A nanobody against an excisionase family DNA binding protein

The surface covered by this nanobody ran across the helices, strands and loops of an excisionase family DNA binding protein from Actinomycetes. It was rich in arginine, with an exposed hydrophobic patch among the charges.

Target sequence: MSGGMHEKRLYRIEEAAQLLGMGRTKTFAELKEGRLRSVRIGRVRLIPAEYIDEFVELLKREADSDGG

Starting nanobody: EVQLVESGGGLVQAGDSLRLSCTASGRIGFDRAVAWFRQAPGKEREFVSVIDLFDDDTDYADSVRGRFSISADSAKNTVYLQMNSLKPEDTAVYYCAVGPIDDTDDAVSPSTYEHWGQGTQVTVSS

Folding the sequences together gives this model.
Amino acid sequence: MSGGMHEKRLYRIEEAAQLLGMGRTKTFAELKEGRLRSVRIGRVRLIPAEYIDEFVELLKREADSDGG
Amino acid sequence: EVQLVESGGGLVQAGDSLRLSCTASGRIGFDRAVAWFRQAPGKEREFVSVIDLFDDDTDYADSVRGRFSISADSAKNTVYLQMNSLKPEDTAVYYCAVGPIDDTDDAVSPSTYEHWGQGTQVTVSS
Repeated sequence: MSGGMHEKRLYRIEEAAQLLGMGRTKTFAELKEGRLRSVRIGRVRLIPAEYIDEFVELLKREADSDGG
Repeated sequence: EVQLVESGGGLVQAGDSLRLSCTASGRIGFDRAVAWFRQAPGKEREFVSVIDLFDDDTDYADSVRGRFSISADSAKNTVYLQMNSLKPEDTAVYYCAVGPIDDTDDAVSPSTYEHWGQGTQVTVSS
């Protein structure tokens, strides 16, 4: 979990997709399934840095389960 | 490329209702928003309503809030605009438009939208 008082806290969907190395279609599918979570400010949908971290941890746990 | 076709326009009297339909040639993804705009003669195209297909969240221009209702039927690739308590100032060509929901531009801006229908005329007489 990365952290710092001055780190970017909220990401646009396209920014989060780039950080995660995912295309648009996959990113929206993961958002729709609720695996990648988001928040809303007015009509703008944003992804907190913590939710990006949680998504990566979810993927790691799934990979360990498939191997286990 | 997605093509949009509006229907349901016509001539009605003040106080009447109409339902407009906007049907897409292919599936509209849940990463899209669909909006209605209208343009009266000699005026600029103005925002009427929008629906976010991701979670069906909606918004309306102040001039139509409480009278118009936007909805979607994804099984039919169709978005509806229910227009109640119509007034002569609602007279316009109504256009539907589709664009991405992850754009940070204001939903009221026509430049937000990538694809547009050809429009359907609504005329409200006294």

Residues are numbered sequentially along each chain, without an antibody numbering scheme. All structures were predicted, and every verdict on binding was computed from them, not measured.

In the starting model, the nanobody's CDR1 lay against the target's helical residues R24, F28 and K32. CDR2 reached from that patch to the strand residues R40 and R45 and to R43 in a loop, while CDR3 met R12, I13 and F28. Each candidate was compared with the parent sequence, meaning the best design up to that point. All mutations were in the nanobody.

1. As a result of D to P at position 52 and D to G at position 59, both in CDR2, predicted affinity decreased. The candidate had no reliable pose. D52 had formed a salt bridge with the target's R40, while D59 only grazed R43. Removing two carboxylates beside these arginines plausibly hurt, though proline and glycine could also have disturbed the backbone. The starting sequence remained the parent.

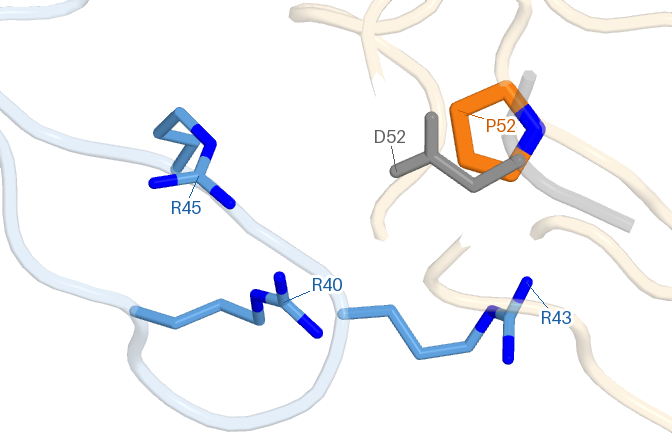
D to P at position 52 near the target's R40, R43 and R45, with the old side chain gray, the new one orange and target residues blue. The close-ups each come from a single predicted structure, whose polar contacts are dashed; the text goes by what most predictions agree on, which may be fewer bonds.

2. In the presence of D to E at position 102 and T to I at position 104, in CDR3, modelled binding appeared enhanced. D102 had touched the target's I13 and F28 and paired with R24. The longer E102 paired with R12 and hydrogen-bonded to the backbone of I13, though it still lay near the like-charged E14. Position 104 moved from R12 to rest against R43, which also gained a salt bridge from the binder's D59, while the bridge from D52 to R40 was lost. With so much shifting, neither mutation could take sole credit. Both entered the parent sequence.

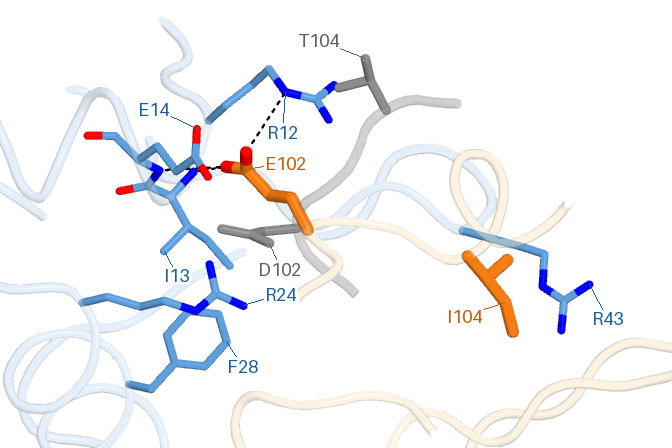
D to E at position 102 and T to I at position 104, with the target's R12, I13, E14, R24, F28 and R43.

3. The next changes were D to R at position 31 in CDR1 and F to V at position 54 in CDR2, and the predicted hold became far looser. No dependable pose emerged. D31 had held the target's R24 through a salt bridge and a backbone hydrogen bond, and F54 had nestled among F28, L31, K32 and R45. Arginine would face a like charge, and valine would fill less of the patch. Both were discarded.

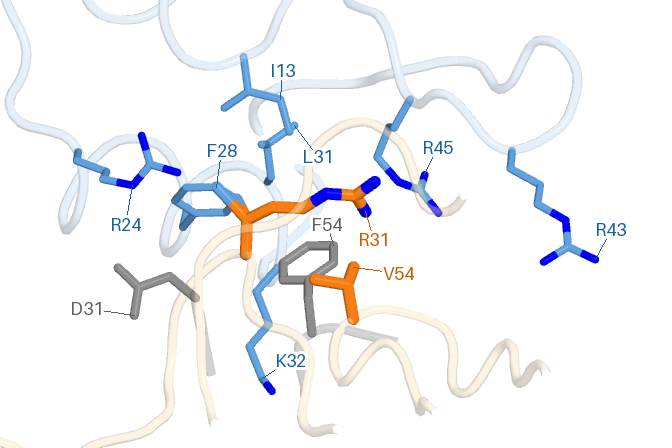
D to R at position 31 and F to V at position 54, with the target's R24, F28, L31, K32 and R45.

4. The candidate with P to R at position 100 and V to E at position 108, in CDR3, showed a predicted gain in affinity. V108 had made no lasting contact, whereas E108 formed a salt bridge with the target's R43. R100 lay against R24 as the proline had, but now brought a like charge, so its contacts offered no obvious advantage. The binder's D52 regained R40 and I101 returned to F28, while D57 and T58 lost their bonds to R43. The new salt bridge was a plausible but unproven cause, and both mutations were carried forward.

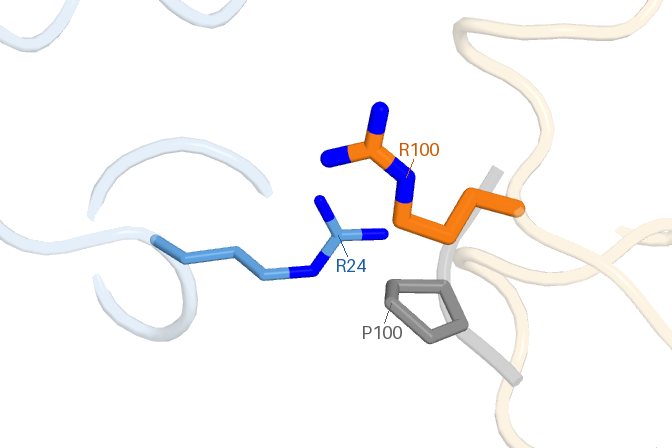
P to R at position 100, beside the target's R24.

5. With R to K at position 32 in CDR1 and I to L at position 101 in CDR3, predicted affinity fell sharply. The candidate could not be placed with confidence. R32 had sat near the target's like-charged R24, and I101 had leaned on F28. Both substitutions were conservative, and these contacts did not explain so large a loss. The parent was kept.

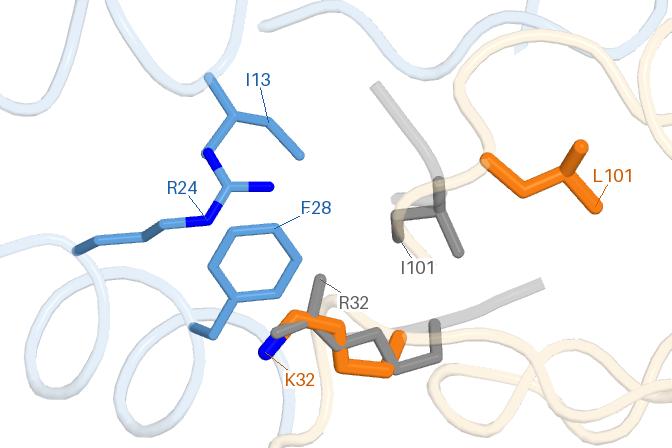
I to L at position 101 and R to K at position 32, with the target's I13, R24 and F28.

6. In the presence of F to W at position 30 in CDR1 and E to F at position 102, modelled binding appeared greatly diminished, with no settled pose. F30 had rested on the target's F28 and K32. In the current parent, E102 paired with R24 and made a backbone hydrogen bond to R12. Phenylalanine could not supply that charge, and tryptophan may have been too bulky. Neither was retained.

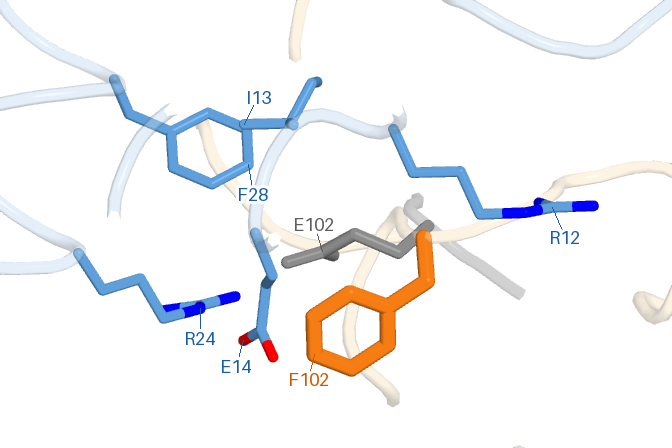
E to F at position 102, with the target's R12, I13, E14, R24 and F28.

7. Changing D to E at position 59 and E to Q at position 102 left the predicted hold far looser and the pose uncertain. D59 had paired with the target's R43, and glutamate preserved its charge. Glutamine kept the size of E102 but could not form its salt bridge to R24. That pointed to the charge at 102, although the longer side chain at 59 could also have contributed. The parent stood.

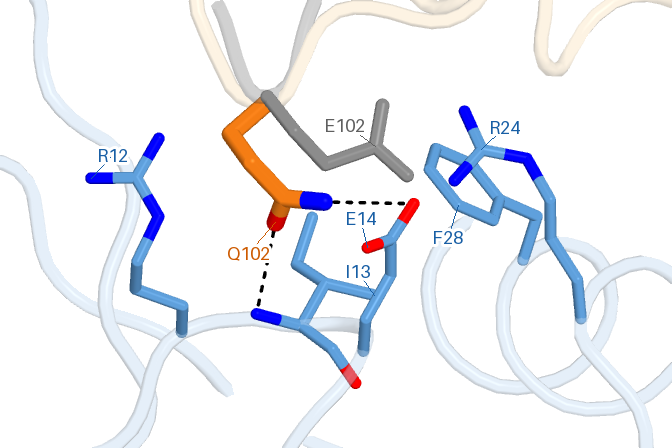
E to Q at position 102, with the target's R12, I13, E14, R24 and F28.

8. For F to R at position 54 with A to E at position 107 in CDR3, the prediction was a large loss of affinity. No convincing pose was found. A107 had only brushed the target's R43, whereas F54 had covered F28 and L31. Arginine at 54 would put a positive charge on that hydrophobic patch, beside K32 and R45, which seemed the likelier problem. Both were dropped.

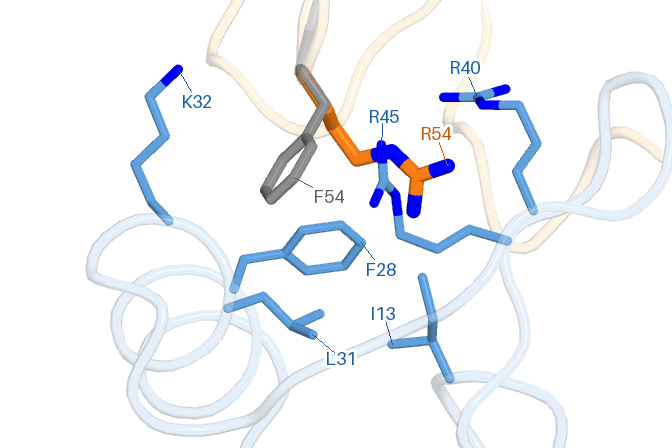
F to R at position 54, laid onto the parent's pose, with the target's F28, L31, K32, R40 and R45.

9. As a result of E to D at position 102 and I to S at position 104, predicted affinity decreased. D102 kept the salt bridge to the target's R24 but lost the backbone hydrogen bond to R12. S104 still touched R43 and hydrogen-bonded to its backbone, yet the binder's E108 lost its bridge to that arginine. The shorter side chains seemed to support the loop's contacts less well, and the parent was unchanged.

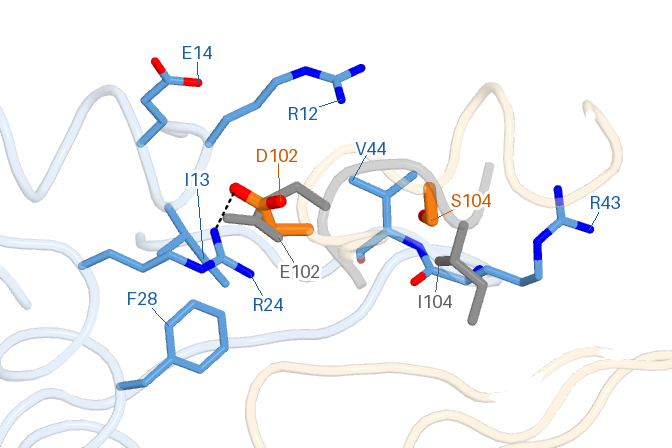
E to D at position 102 and I to S at position 104, with the target's R12, R24, R43 and V44.

10. With F to V at position 54 and D to T at position 57, both in CDR2, modelled binding appeared diminished. V54 still touched the target's F28, L31 and R45 and kept the backbone hydrogen bond to K32, but no longer packed against that lysine. T57 stayed against R40 without the former salt bridge. New bonds from the binder's D52 to R45 and L53 to K32 evidently did not compensate, and the candidate was set aside. Since valine allowed a pose here, the reversed charge at 31 became the stronger suspect in candidate 3.

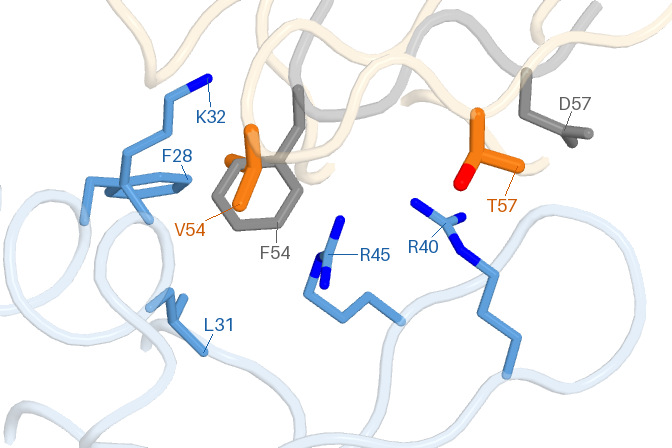
F to V at position 54 and D to T at position 57, with the target's F28, L31, K32, R40 and R45.

11. The changes were D to V at position 31 and D to T at position 105 in CDR3; the predicted hold was far looser. No trustworthy pose remained. D31 had paired with the target's R24 and touched F28, while D105 had lain against V44. Valine might suit F28 but could not answer the arginine's charge, a plausible cost alongside the second lost acid. Neither was kept.

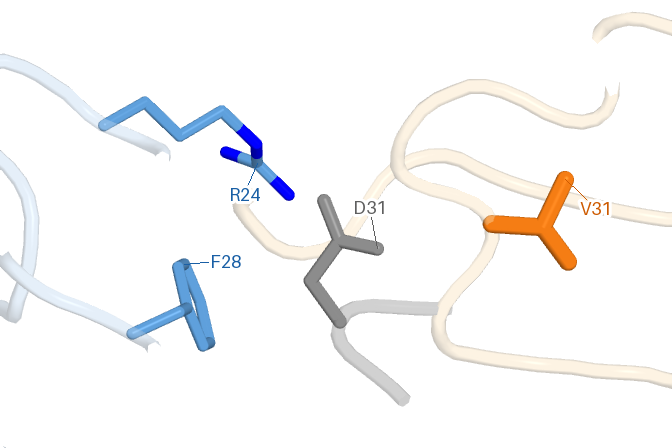
D to V at position 31, laid onto the parent's pose, with the target's R24 and F28.

12. The candidate carrying F to I at position 54 and R to S at position 100 showed a large predicted loss and no reliable pose. Isoleucine lacked the flat ring that had spanned the target's F28, L31, K32 and R45, and serine would offer R24 less surface than R100 had. Because the similar valine at 54 had kept a pose, lost ring contacts alone hardly explained the collapse. The parent stayed.

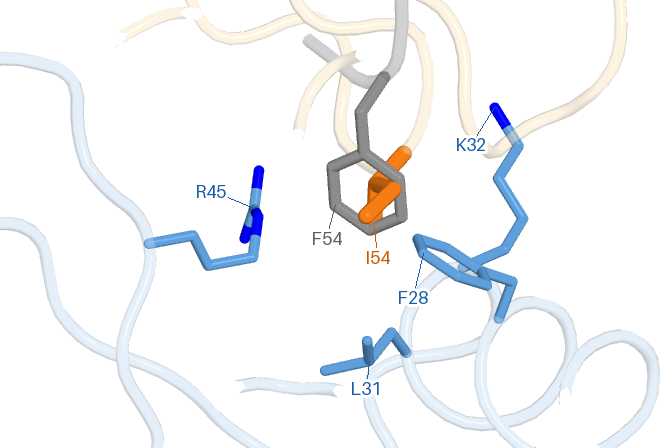
F to I at position 54, with the target's F28, L31, K32 and R45.

13. Following F to Q at position 54 and E to W at position 102, predicted affinity dropped steeply, and the pose was undefined. Glutamine put a polar group where the ring had met the target's F28 and L31, while tryptophan replaced a partner of R24 with uncharged bulk. Either could have been responsible, and both were rejected.

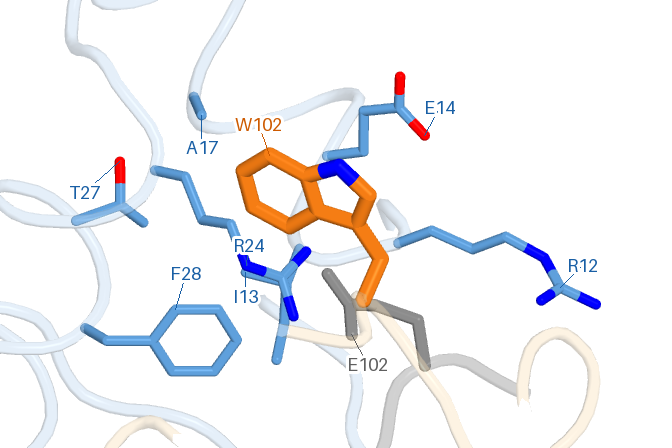
E to W at position 102, with the target's R12, I13, E14, R24, T27 and F28.

14. In the presence of I to S at position 104 and A to Y at position 107, modelled binding appeared diminished. Y107 lay more fully against the target's R43 than alanine had, but S104 barely reached it. The binder's D59 and E108 both lost their salt bridges to R43, while D57 gained one. The E108 bridge had now vanished in both candidates with S104, suggesting that isoleucine helped position this arginine. The parent was retained.

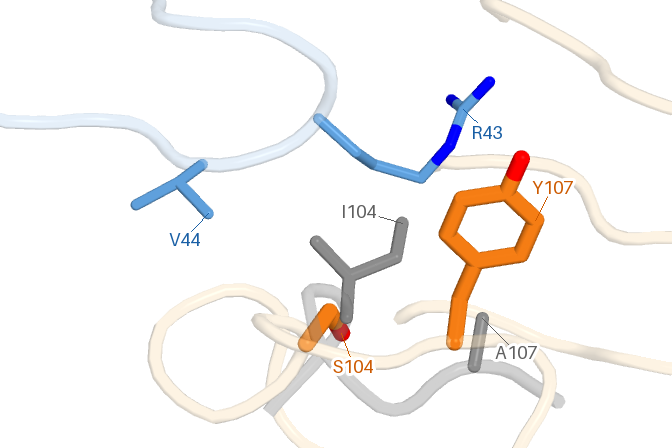
I to S at position 104 and A to Y at position 107, with the target's R43 and V44.

15. Changing D to Y at position 55 in CDR2 and E to V at position 102 made the predicted hold far looser. No stable placement was found. D55 had bridged the target's R40 and R45, and E102 had paired with R24. Losing acidic partners at two separate parts of this basic surface was the likely cause. Neither change went forward.

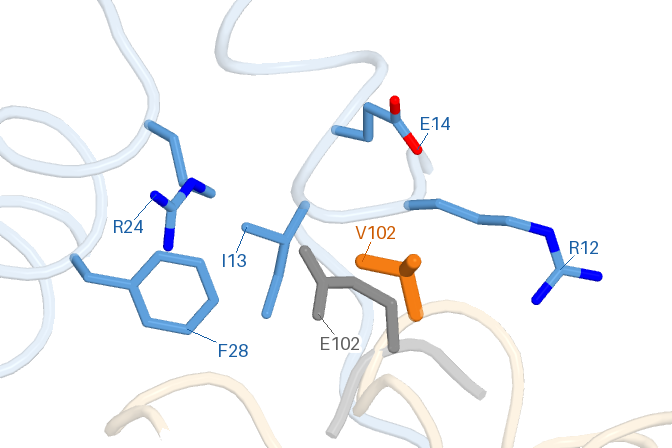
E to V at position 102, with the target's R12, I13, E14, R24 and F28.

16. For D to N at position 31 with E to D at position 102, the prediction was a large loss of affinity, without a credible pose. Both original residues had paired with the target's R24. Aspartate at 102 had preserved that pairing in candidate 9, so suspicion fell on asparagine, which resembles D31 in shape but lacks its charge. The parent stood.

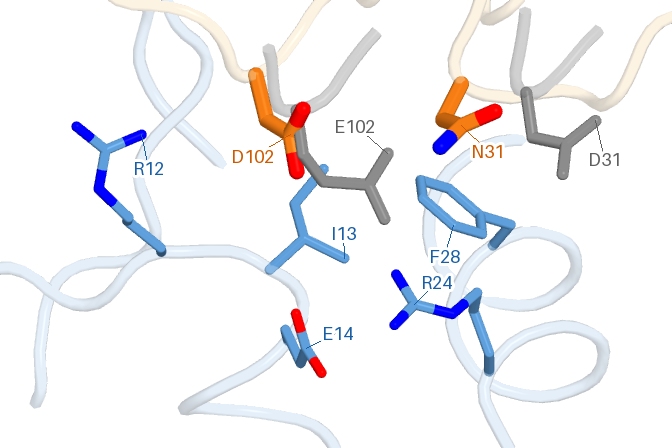
E to D at position 102 and D to N at position 31, with the target's R12, I13, E14, R24 and F28.

17. As a result of D to T at position 31 and E to D at position 102, predicted affinity decreased sharply. The pose was again unresolved. Threonine could hydrogen-bond but could not replace the salt bridge to the target's R24, suggesting that polarity alone was insufficient at 31, at least with the shorter acid at 102. The candidate was discarded.

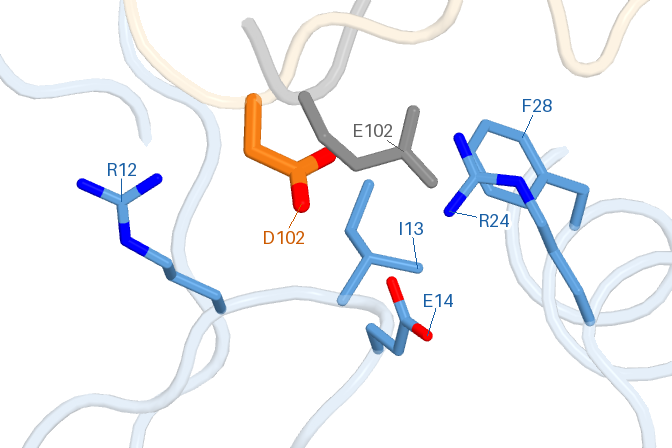
E to D at position 102, with the target's R12, I13, E14, R24 and F28.

18. With D to L at position 31 and D to K at position 103 in CDR3, modelled binding appeared greatly diminished. The candidate lacked a dependable pose. Leucine removed the charge that had met the target's R24. D103 had made no persistent contact, but lysine there would make the loop less attractive to a basic surface. Neither was adopted.

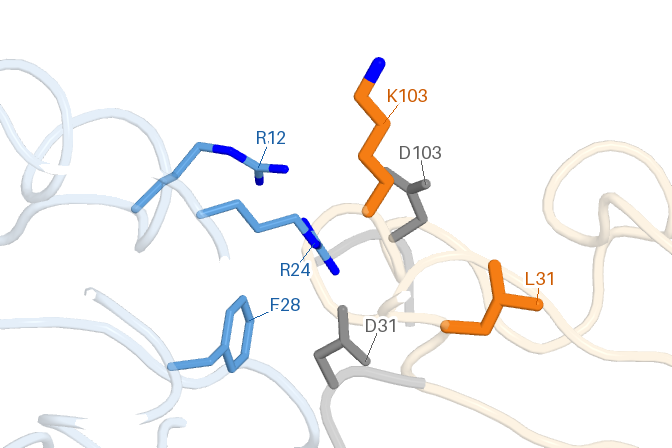
D to L at position 31 and D to K at position 103, laid onto the parent's pose, with the target's R12, R24 and F28.

19. The changes were D to E at position 57 and D to E at position 105, and the predicted hold became tighter. D105 had simply touched the target's V44. E105 kept that contact and added a salt bridge to R12 and a backbone hydrogen bond to R43. E57 stayed against R40 but lost its salt bridge, and the binder's E102 no longer had its charge close to E14. The extra reach at 105 was the more plausible benefit, though it was not tested alone. Both mutations were kept.

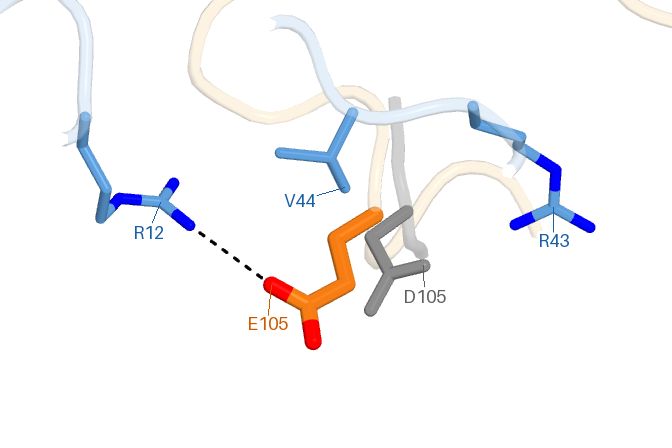
D to E at position 105, with the target's R12, R43 and V44.

Candidate 19 was the best design overall, differing from the start by E57, R100, E102, I104, E105 and E108. Its predicted binding was far better than that of the starting nanobody, although the modelled interface was only moderately confident.

Final nanobody: EVQLVESGGGLVQAGDSLRLSCTASGRIGFDRAVAWFRQAPGKEREFVSVIDLFDDETDYADSVRGRFSISADSAKNTVYLQMNSLKPEDTAVYYCAVGRIEDIEDAESPSTYEHWGQGTQVTVSS

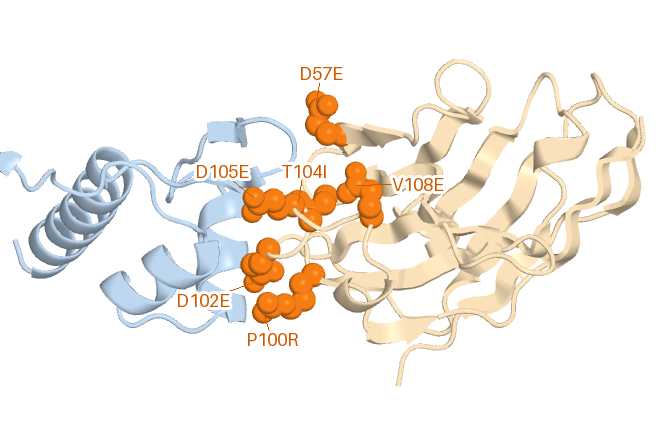
The whole final complex, with the target pale blue, the nanobody pale orange and the side chains that differ from the start as orange spheres.

For this target, the predictions favored a binder that surrounded the F28 patch with hydrophobic side chains and met the neighboring arginines with acids. The binder's F30, F54 and I101 covered the patch. D31 and an acid at 102, preferably glutamate, faced the target's R24. D52 and D55 served R40, with D55 also reaching R45. D59 and E108 paired with R43, I104 lay against it, and E105 reached R12.

The predictions argued against removing the charge at 31 or 102, replacing the ring at 54 with an aliphatic, polar or basic side chain, and shrinking 104 to serine. Charge was not a complete guide, since R100 was accepted beside R24 and the conservative pair at 32 and 101 fared very poorly. Because every candidate carried two mutations, these preferences remained inferences, best supported where several candidates agreed.